# Reading the interface of a minibinder for YxlF

The starting design is a helical minibinder of 77 residues, modelled against the putative ABC transporter ATP-binding protein YxlF.

Target: MSEYILKTTNLTKTYKGYHAVNNVSIALKPGKIYGLVGRNGAGKSTLMRLIAGLSYPSSGEIELFGHTKESELQVERRRMGCMIESPSINLSMTAKENMRLHRIIRGIPNEEIEDELLKLLDIANTGKKKVKNFSLGMKQRLGIAITLLNNPEFLILDEPINGLDPLGIVKIRKLLIKLCDEKNMTILISSHNLPEMYQLANDYIFINKGEIIETLTLEELDEHCKHYLLLQSTDVCKLVNVIERKLNTTNFKVMPDNSVQLFDYIDDKELVGKTLFENEVAITNLSNEGGTLEDYFVSMVGGIDNV

Starting design: MDRRFVRQVVEFFEKKKDSGEKAKDIVEKFIKKYKDKLDYKTVEEVIKILIKKSKGKNPYYYIHIIIDLLEKFKELR

In silico complex, binder last:
């Protein structure tokens, strides 16, 4: 049994001399939600199309469920569910008709799964309404329901929460977490919105200009966005001594410019200020600092575009 | 539907798999290219061929094509 559900090695896709995906090597373990994060045009959909077999690599290798041969990949892709770019739905049909069409085309014999998934995705009550008259959120939920017809082990969702209202986002998030936790489903989900992915993914894959910039666990992402009190003093040695002795913490970092980042007491700036004053530490700055998820996102995918 | 056209249909869609084009655009190009050969009956046969392909191999590509052909098929009726 393979350690990874998906592994790519130097995966490359070229269109008319443009590298849409360039030397991408990733490895996804089973039972996790992976966030593929990048701006539109960064290669997210192209990478997902390659994994799903909607296009062929120009070079490199795809290993899926432990298999690398193209004939075997085609078989293994039956164990996947995919919604890439837009839902594959017939706008002139109802939700139920779409479920039946996809179930029959894929050769899935269990008719009861149609209603079960419509209930799960909160679209069972749409009756005779044609999908062309669905909201964006209803179309997205139907698209996800279709991807679940074959009870996949690996789910690929391209921007599934884009354009949804806050309630719709919460519903999709809870569903995906439930699928991952209860069915041990592995989910690769793309987004250009890191804050929304932060509430969902276990691991993060940052992509820009067709290349993987960074792969992080949630813990590693949290370290990059860590909040702190910024302390600046004319006497950094005295500052550090008072922090250790009077605030009883070593949870701080002295920076090359002699500023101090204090990771305790973040919500108690008044206590910190009083303690430093009472111990005659001359401070020139005491402020709440730290990178937001948005700032980190821009640094990883936005600033690189400008270089 | 003759064997030559069946082969042309399969080759057309297999070649377009690697194009990066959306299924909707591929279907529109297919219909435009073969309009002299396409009627209600031949489109039905094309869909049957693609259903067979979707079950045996890369299911997602052919499913996308089938869905868009079915939409256009309604318009031909």
């Amino acid at each position: 049994m393979s350690e990874y559900i998906l592994k790519t090695t130097n995966l490359t896709k070229t269109y008319k001399g443009y590298h849409a995906v360039n030397n991408v090597s990733i490895a996804l373990k089973p039972g996790k939600i992976y966030g593929l994060v990048g701006r539109n045009g960064a290669g997210k959909s192209t990478l997902m199309r390659l994994i799903a077999g909607l296009s062929y690599p120009s070079s490199g290798e795809i290993e899926l469920f432990g298999h690398t041969k193209e004939s075997e990949l085609q078989v293994e892709r039956r164990r996947m569910g995919c919604m890439i770019e837009s839902p594959s739905i017939n706008l002139s049909m109802t939700a139920k008709e779409n479920m039946r069409l996809h179930r029959i085309i894929r050769g899935i014999p269990n008719e009861e799964i149609e209603d079960e998934l419509l209930k799960l995705l909160d679209i069972a009550n749409t009756g005779k309404k044609k999908v062309k008259n669905f909201s964006l959120g209803m179309k997205q939920r139907l698209g996800i329901a279709i991807t679940l017809l074959n009870n996949p082990e690996f789910l690929i969702l391209d921007e599934p929460i884009n354009g949804l209202d806050p309630l719709g986002i919460v519903k999709i998030r809870k569903l995906l977490i439930k699928l991952c936790d209860e069915k041990n489903m592995t989910i690769l989900i793309s987004s250009h919105n890191l804050p929304e992915m932060y509430q969902l993914a276990n691991d993060y894959i940052f992509i820009n200009k067709g290349e993987i910039i960074e792969t992080l666990t949630l813990e590693e992402l949290d370290e990059h966005c860590k909040h702190y009190l910024l302390l600046q003093s004319t006497d950094v040695c005295k500052l550090v001594n008072v922090i250790e002795r009077k605030l009883n913490t070593t949870n701080f970092k002295v920076m090359p410019d002699n500023s101090v980042q204090l990771f305790d007491y973040i919500d108690d700036k008044e206590l910190v200020g009083k303690t430093l004053f009472e111990n005659e530490v001359a401070i020139t700055n005491l402020s709440n600092e730290g990178g937001t998820l948005e700032d980190y996102f821009v640094s990883m995918v936005g600033g690189i575009d400008n270089v | 539907m003759d064997r030559r056209f069946v082969r042309q249909v399969v080759e057309f869609f297999e070649k377009k798999k690697d194009s990066g084009e959306k299924a909707k655009d591929i279907v529109e190009k297919f219909i435009k290219k073969y309009k002299d050969k396409l009627d209600y009956k031949t489109v039905e046969e094309v869909i049957k061929i693609l259903i067979k392909k979707s079950k045996g191999k890369n299911p997602y590509y052919y499913i996308h094509i089938i869905i868009d052909l079915l939409e256009k098929f309604k318009e031909l009726r």

The binder's fourth helix lies against target S88–S92 and the helix bearing target L101–R106. The loop before it approaches target G53 and Q74, while binder K17 and D18 meet target Y56. All structures and effects of sequence changes here are computed, not measured.

Each variant is built on and compared with the incumbent, the best design so far. Swaps always refer to binder residues.

## 1. K57Y

Loop residue K57 rests against target Q74. Is K57Y predicted to weaken or strengthen the association?

Prediction: It does neither, and the starting design stays. Tyrosine only grazes target Q74, suggesting that lysine's contact contributes little.

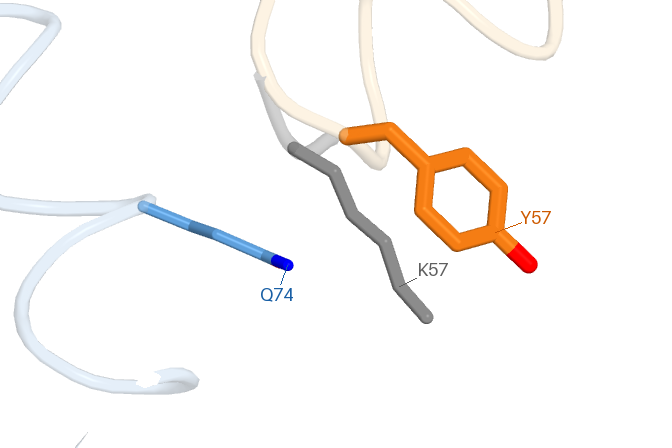
K57Y beside target Q74, with the old side chain gray, the new one orange and the target blue. The close-ups each come from a single predicted structure, whose polar contacts are dashed; the description keeps to bonds found in a majority of the models.

## 2. N58H and K74R

Loop residue N58 hydrogen-bonds to the backbone of target G53, and K74, in helix 4, touches target S92. Do these swaps affect modelled binding?

Prediction: They seem to: binding weakens, and both are dropped. The variant has no reliable placement. A histidine ring may fail to reproduce asparagine's hydrogen bond, though this pair cannot separate the swaps.

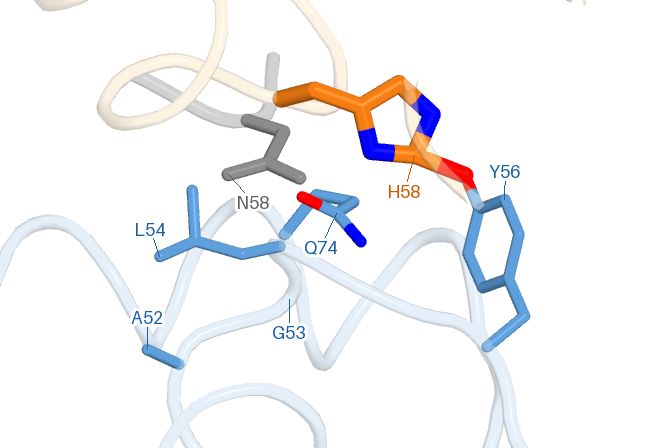
N58H with target A52, G53, L54, Y56 and Q74.

## 3. L70K

L70, in helix 4, lies against target L101. Is the L70K variant expected to bind more tightly than the incumbent?

Prediction: No, far less tightly, so leucine stays. No dependable pose emerges. A charged side chain is probably a poor substitute in this leucine-to-leucine hydrophobic contact.

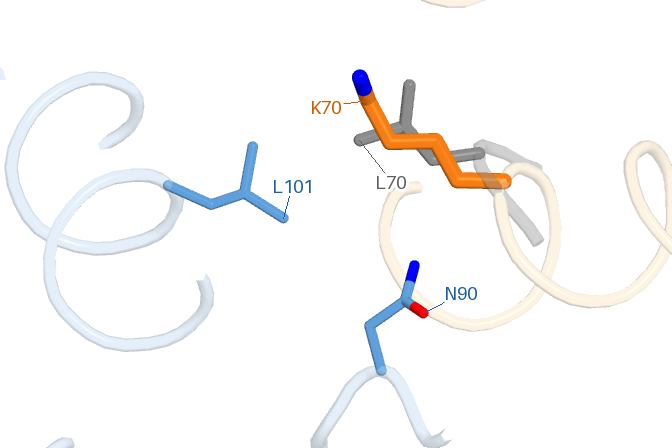
L70K with target N90 and L101.

## 4. K55Q, Y60F and I67V

The backbone of K55, in helix 3, hydrogen-bonds to target R78. In helix 4, Y60 touches target L54 and C82 and hydrogen-bonds to target M80's backbone, while I67 contacts target I89, N90, L101 and H102. Is this variant a predicted improvement?

Prediction: Yes, and it becomes the incumbent. Q55 keeps the backbone bond, adds hydrogen bonds to the backbone of target I104 and I105, and touches target I105–G107. F60 nestles among target A52, L54, R77 and M80–C82, while V67 retains only target I89 and N90.

Elsewhere, binder I51 reaches target I105, and binder N58 gains bonds to the backbone of target A52 and Q74. Glutamine's amide may suit the exposed backbone, and the ring may seat better without its hydroxyl, but no swap can be credited alone.

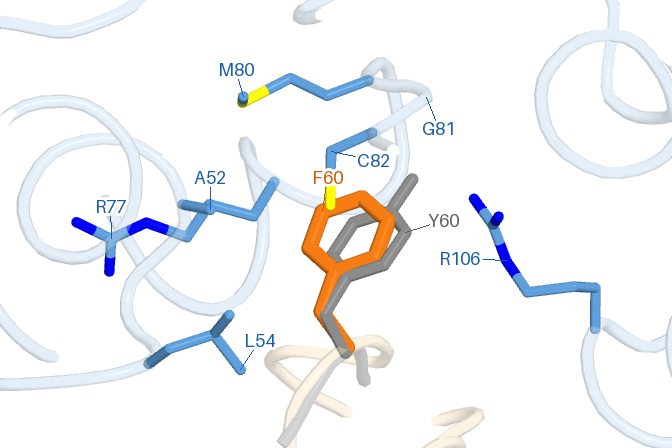
Y60F with target A52, L54, R77, M80, G81, C82 and R106.

## 5. E21Q

Loop residue E21 brushes target R49. Does E21Q leave predicted binding better or worse?

Prediction: Neither; it looks about equal, and the swap is dropped. Q21 makes no lasting contact, although binder E71 gains a bond to target S92's backbone. The charge at 21 seems too peripheral to matter.

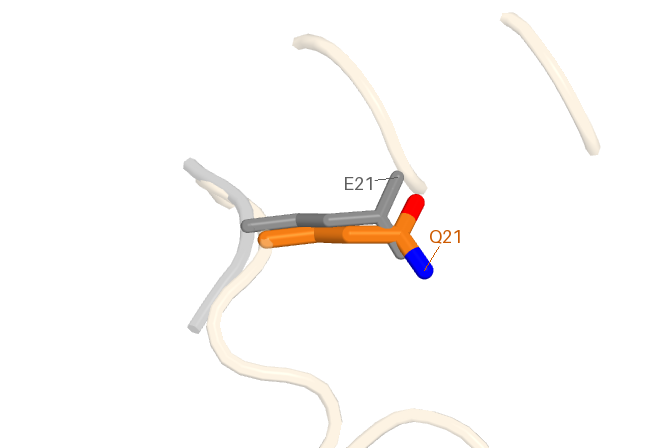
E21Q, with no target residue near enough to draw.

## 6. D18E and I51F

Loop residue D18 forms a salt bridge with target K13, touches target Y56 and hydrogen-bonds to its backbone. I51, in helix 3, meets target I105. Does this pair weaken or strengthen the modelled association?

Prediction: It weakens it greatly, and neither swap is kept. The binder's position becomes uncertain. Glutamate's extra length could misalign the polar contacts, or phenylalanine could crowd target I105.

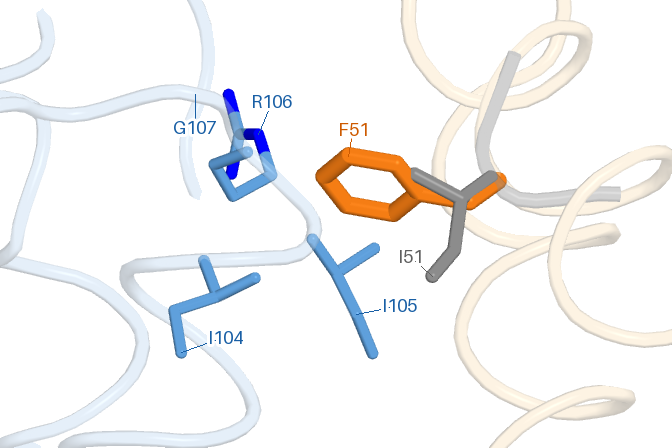
I51F, overlaid on the incumbent's pose, with target I104–G107.

## 7. P59A

P59, just before helix 4, touches target R77, R78 and R106. Does P59A affect predicted binding?

Prediction: It seems to: binding weakens sharply, so proline stays. The variant lacks a trustworthy pose. Proline's ring probably both stiffens the loop and supplies a surface for these arginines to rest against.

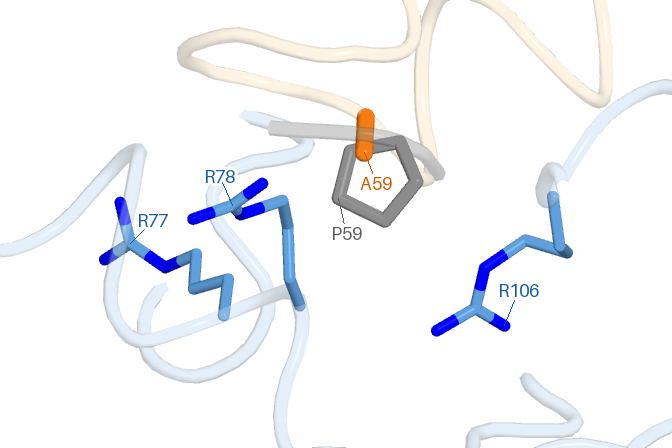
P59A, overlaid on the incumbent's pose, with target R77, R78 and R106.

## 8. K74R

Binder K74 now just skims target M93. Is the K74R variant expected to bind more tightly than the incumbent?

Prediction: No, just as tightly, and lysine stays. Arginine only brushes target S92 and M93. This tolerance points to N58H as the likelier problem in variant 2, although the surrounding design has since changed.

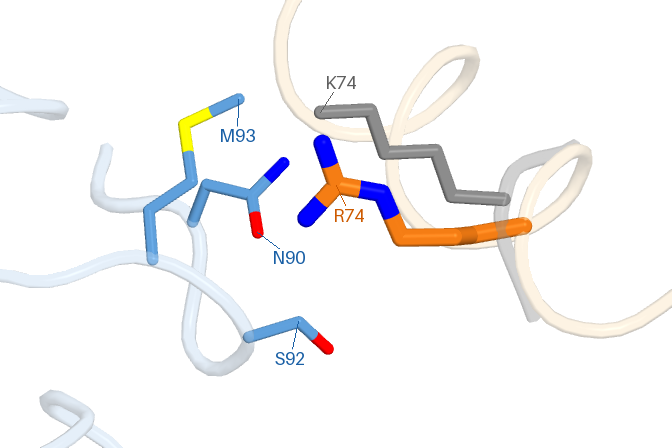
K74R with target N90, S92 and M93.

## 9. F60V and E71M

F60 sits among target A52, L54, R77 and M80–C82. Farther along helix 4, E71 touches target N90. Is this variant a predicted improvement?

Prediction: No, a large step backward, and it is discarded. No convincing complex forms. Valine probably underfills the ring's pocket, though losing the polar side chain at 71 could also contribute.

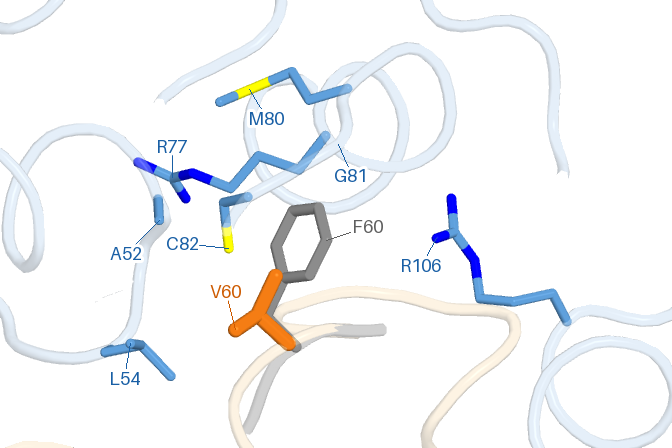
F60V, overlaid on the incumbent's pose, with target A52, L54, R77, M80–C82 and R106.

## 10. I63E

I63, in helix 4, lies against target I105 and R106. Does I63E leave modelled binding better or worse?

Prediction: Better, making this the incumbent. E63 touches target H102 and I105, while binder P59 loses contact with target R78. These contacts alone do not explain the gain, but a negative charge plausibly suits the neighborhood of target H102 and R106.

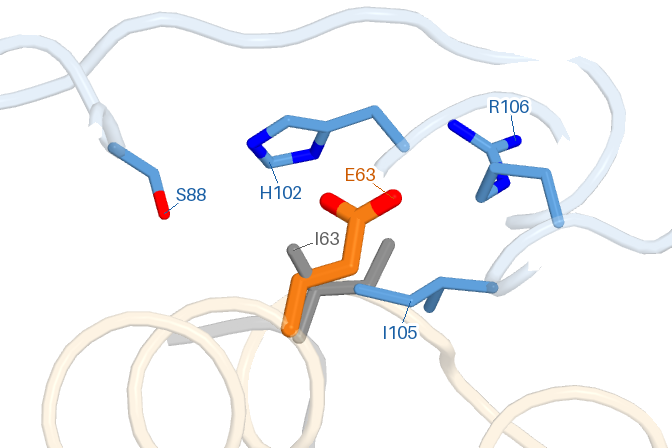
I63E with target S88, H102, I105 and R106.

## 11. K17R

K17, in helix 1, touches and hydrogen-bonds to target Y56. Does K17R weaken or strengthen the predicted association?

Prediction: It does neither, so the incumbent stands. R17 keeps both contacts and adds a hydrogen bond to target G53's backbone, while binder K74 touches target S92. An extra bond need not bring a net gain.

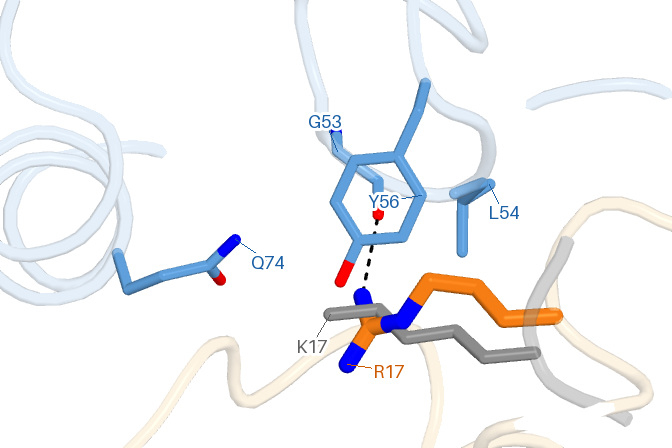
K17R with target G53, L54, Y56 and Q74.

## 12. D18N and E63K

D18 pairs with target K13, touches target S55 and Y56, and bonds to the latter's backbone. E63 contacts target H102 and I105. Do these swaps affect computed binding?

Prediction: They seem to: binding weakens greatly, and both are dropped. No pose is well supported. Asparagine cannot form the salt bridge, and lysine brings positive charge near target R106; either could be responsible.

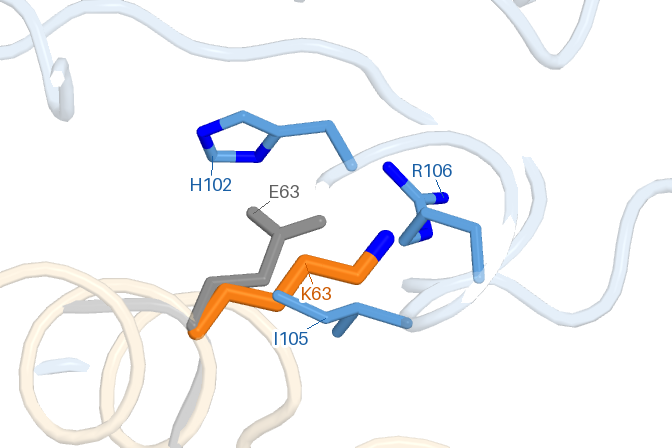
E63K, overlaid on the incumbent's pose, with target H102, I105 and R106.

## 13. P59K and F60N

P59 touches target R106, and F60 occupies its pocket around target M80–C82. Is this variant expected to bind more tightly than the incumbent?

Prediction: No, far less tightly, so it is set aside. Its placement is unresolved. Lysine adds flexibility and charge beside arginines, while asparagine is small and polar for the pocket. Both explanations fit variants 7 and 9, but neither is isolated here.

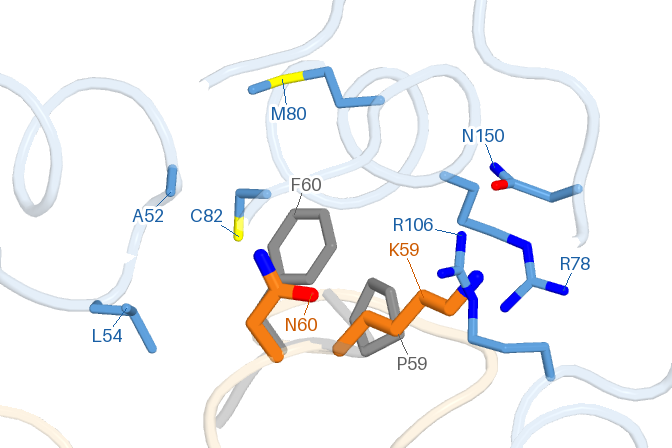
P59K and F60N, overlaid on the incumbent's pose, with target A52, L54, R78, M80, C82 and R106.

## 14. K17R and K57G

K17 touches and hydrogen-bonds to target Y56, while K57 only grazes target Q74 and R78. Is this variant a predicted improvement?

Prediction: Yes, and both swaps carry forward. R17 again adds its bond to target G53, and G57's backbone hydrogen-bonds to target R78. Binder P59 regains target R78, while binder F60 loses target L54.

Since K17R alone changed little, K57G probably drives the gain, by itself or with R17. Glycine may let the loop adopt a shape that lysine and tyrosine disfavor.

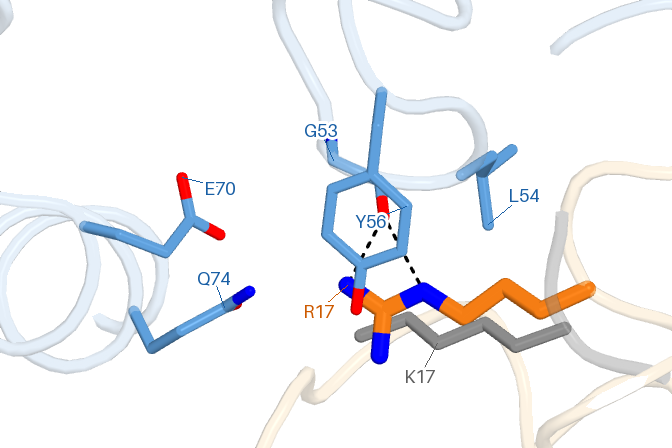
K17R with target G53, L54, Y56, E70 and Q74.

## 15. E21L, G56A and K74E

E21 has no lasting target contact. G56, ending helix 3, skims target R78, and K74 skims target S92. Do these swaps leave predicted binding better or worse?

Prediction: Neither; it looks about equal, and none is kept. A56 still skims target R78, while L21 and E74 make no persistent contact. All three appear marginal to the interface.

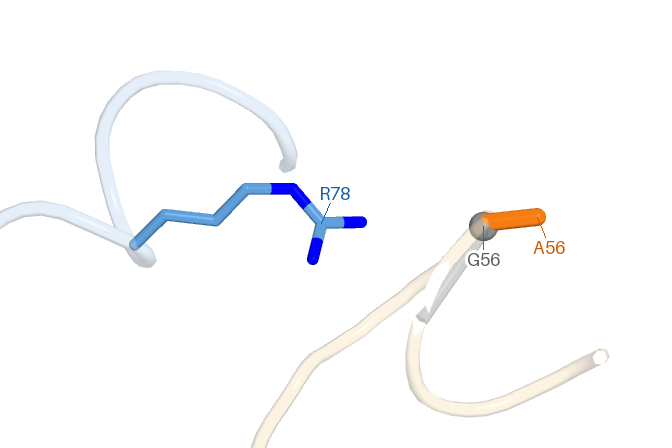
G56A with target R78.

## 16. S54A, G56A and I66L

In helix 3, S54 brushes target R78 and I105, and G56 brushes target R78. I66, in helix 4, rests on target I105. Does this variant weaken or strengthen the modelled association?

Prediction: It does neither, and the incumbent stands. A54's backbone bonds to target R78, while A56 and L66 keep their predecessors' contacts. Binder Q55 and N58 each trade contacts, and binder P59 loses target R77, so gains and losses may cancel.

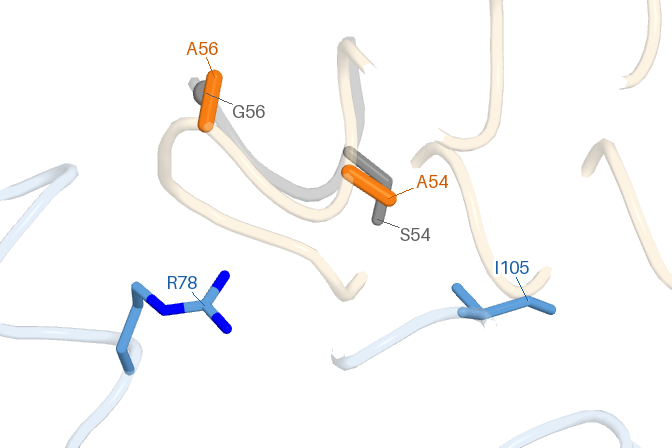
S54A and G56A with target R78 and I105.

## What this target wants

The best design is variant 14, carrying K17R, K55Q, K57G, Y60F, I63E and I67V. It is predicted to bind far better than the start, with a confidently modelled interface.

Final design: MDRRFVRQVVEFFEKKRDSGEKAKDIVEKFIKKYKDKLDYKTVEEVIKILIKKSQGGNPFYYEHIIVDLLEKFKELR

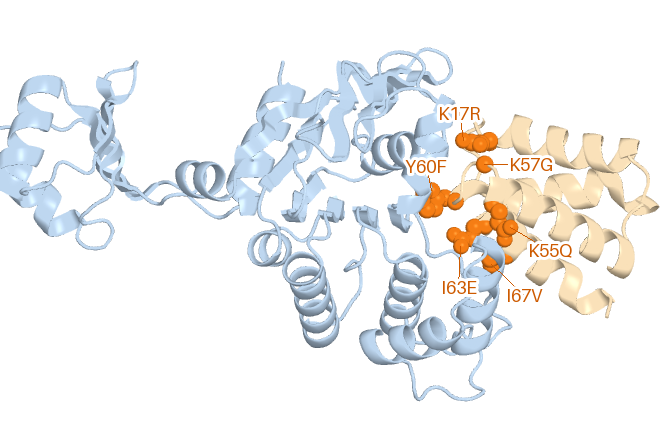
The final complex, with the target pale blue, the binder pale orange and changed side chains as orange spheres.

The predictions favor an interface centered on helix 4 and the loop before it. Binder position 60 suits an aromatic ring against target M80–C82, and 70 suits leucine against target L101. Position 63 favors glutamate, which in the final model hydrogen-bonds to target H102 and forms a salt bridge with target R106. Aliphatic side chains at binder 51 and 66 cover target I105, and valine at 67 meets target I89 and N90.

Around the loop, the favored binder combination is Q55 and N58 for bonding to target backbone, G57 for approaching target R78, and P59 against the arginines. Binder D18 pairs with target K13, and either lysine or arginine at 17 engages target Y56. Binder positions 21 and 74 tolerate the swaps tried.

The predictions argue most directly against replacing binder P59 or putting lysine at 70. Combined swaps also caution against shrinking F60, altering D18 or N58, enlarging I51, and placing positive charge at 63.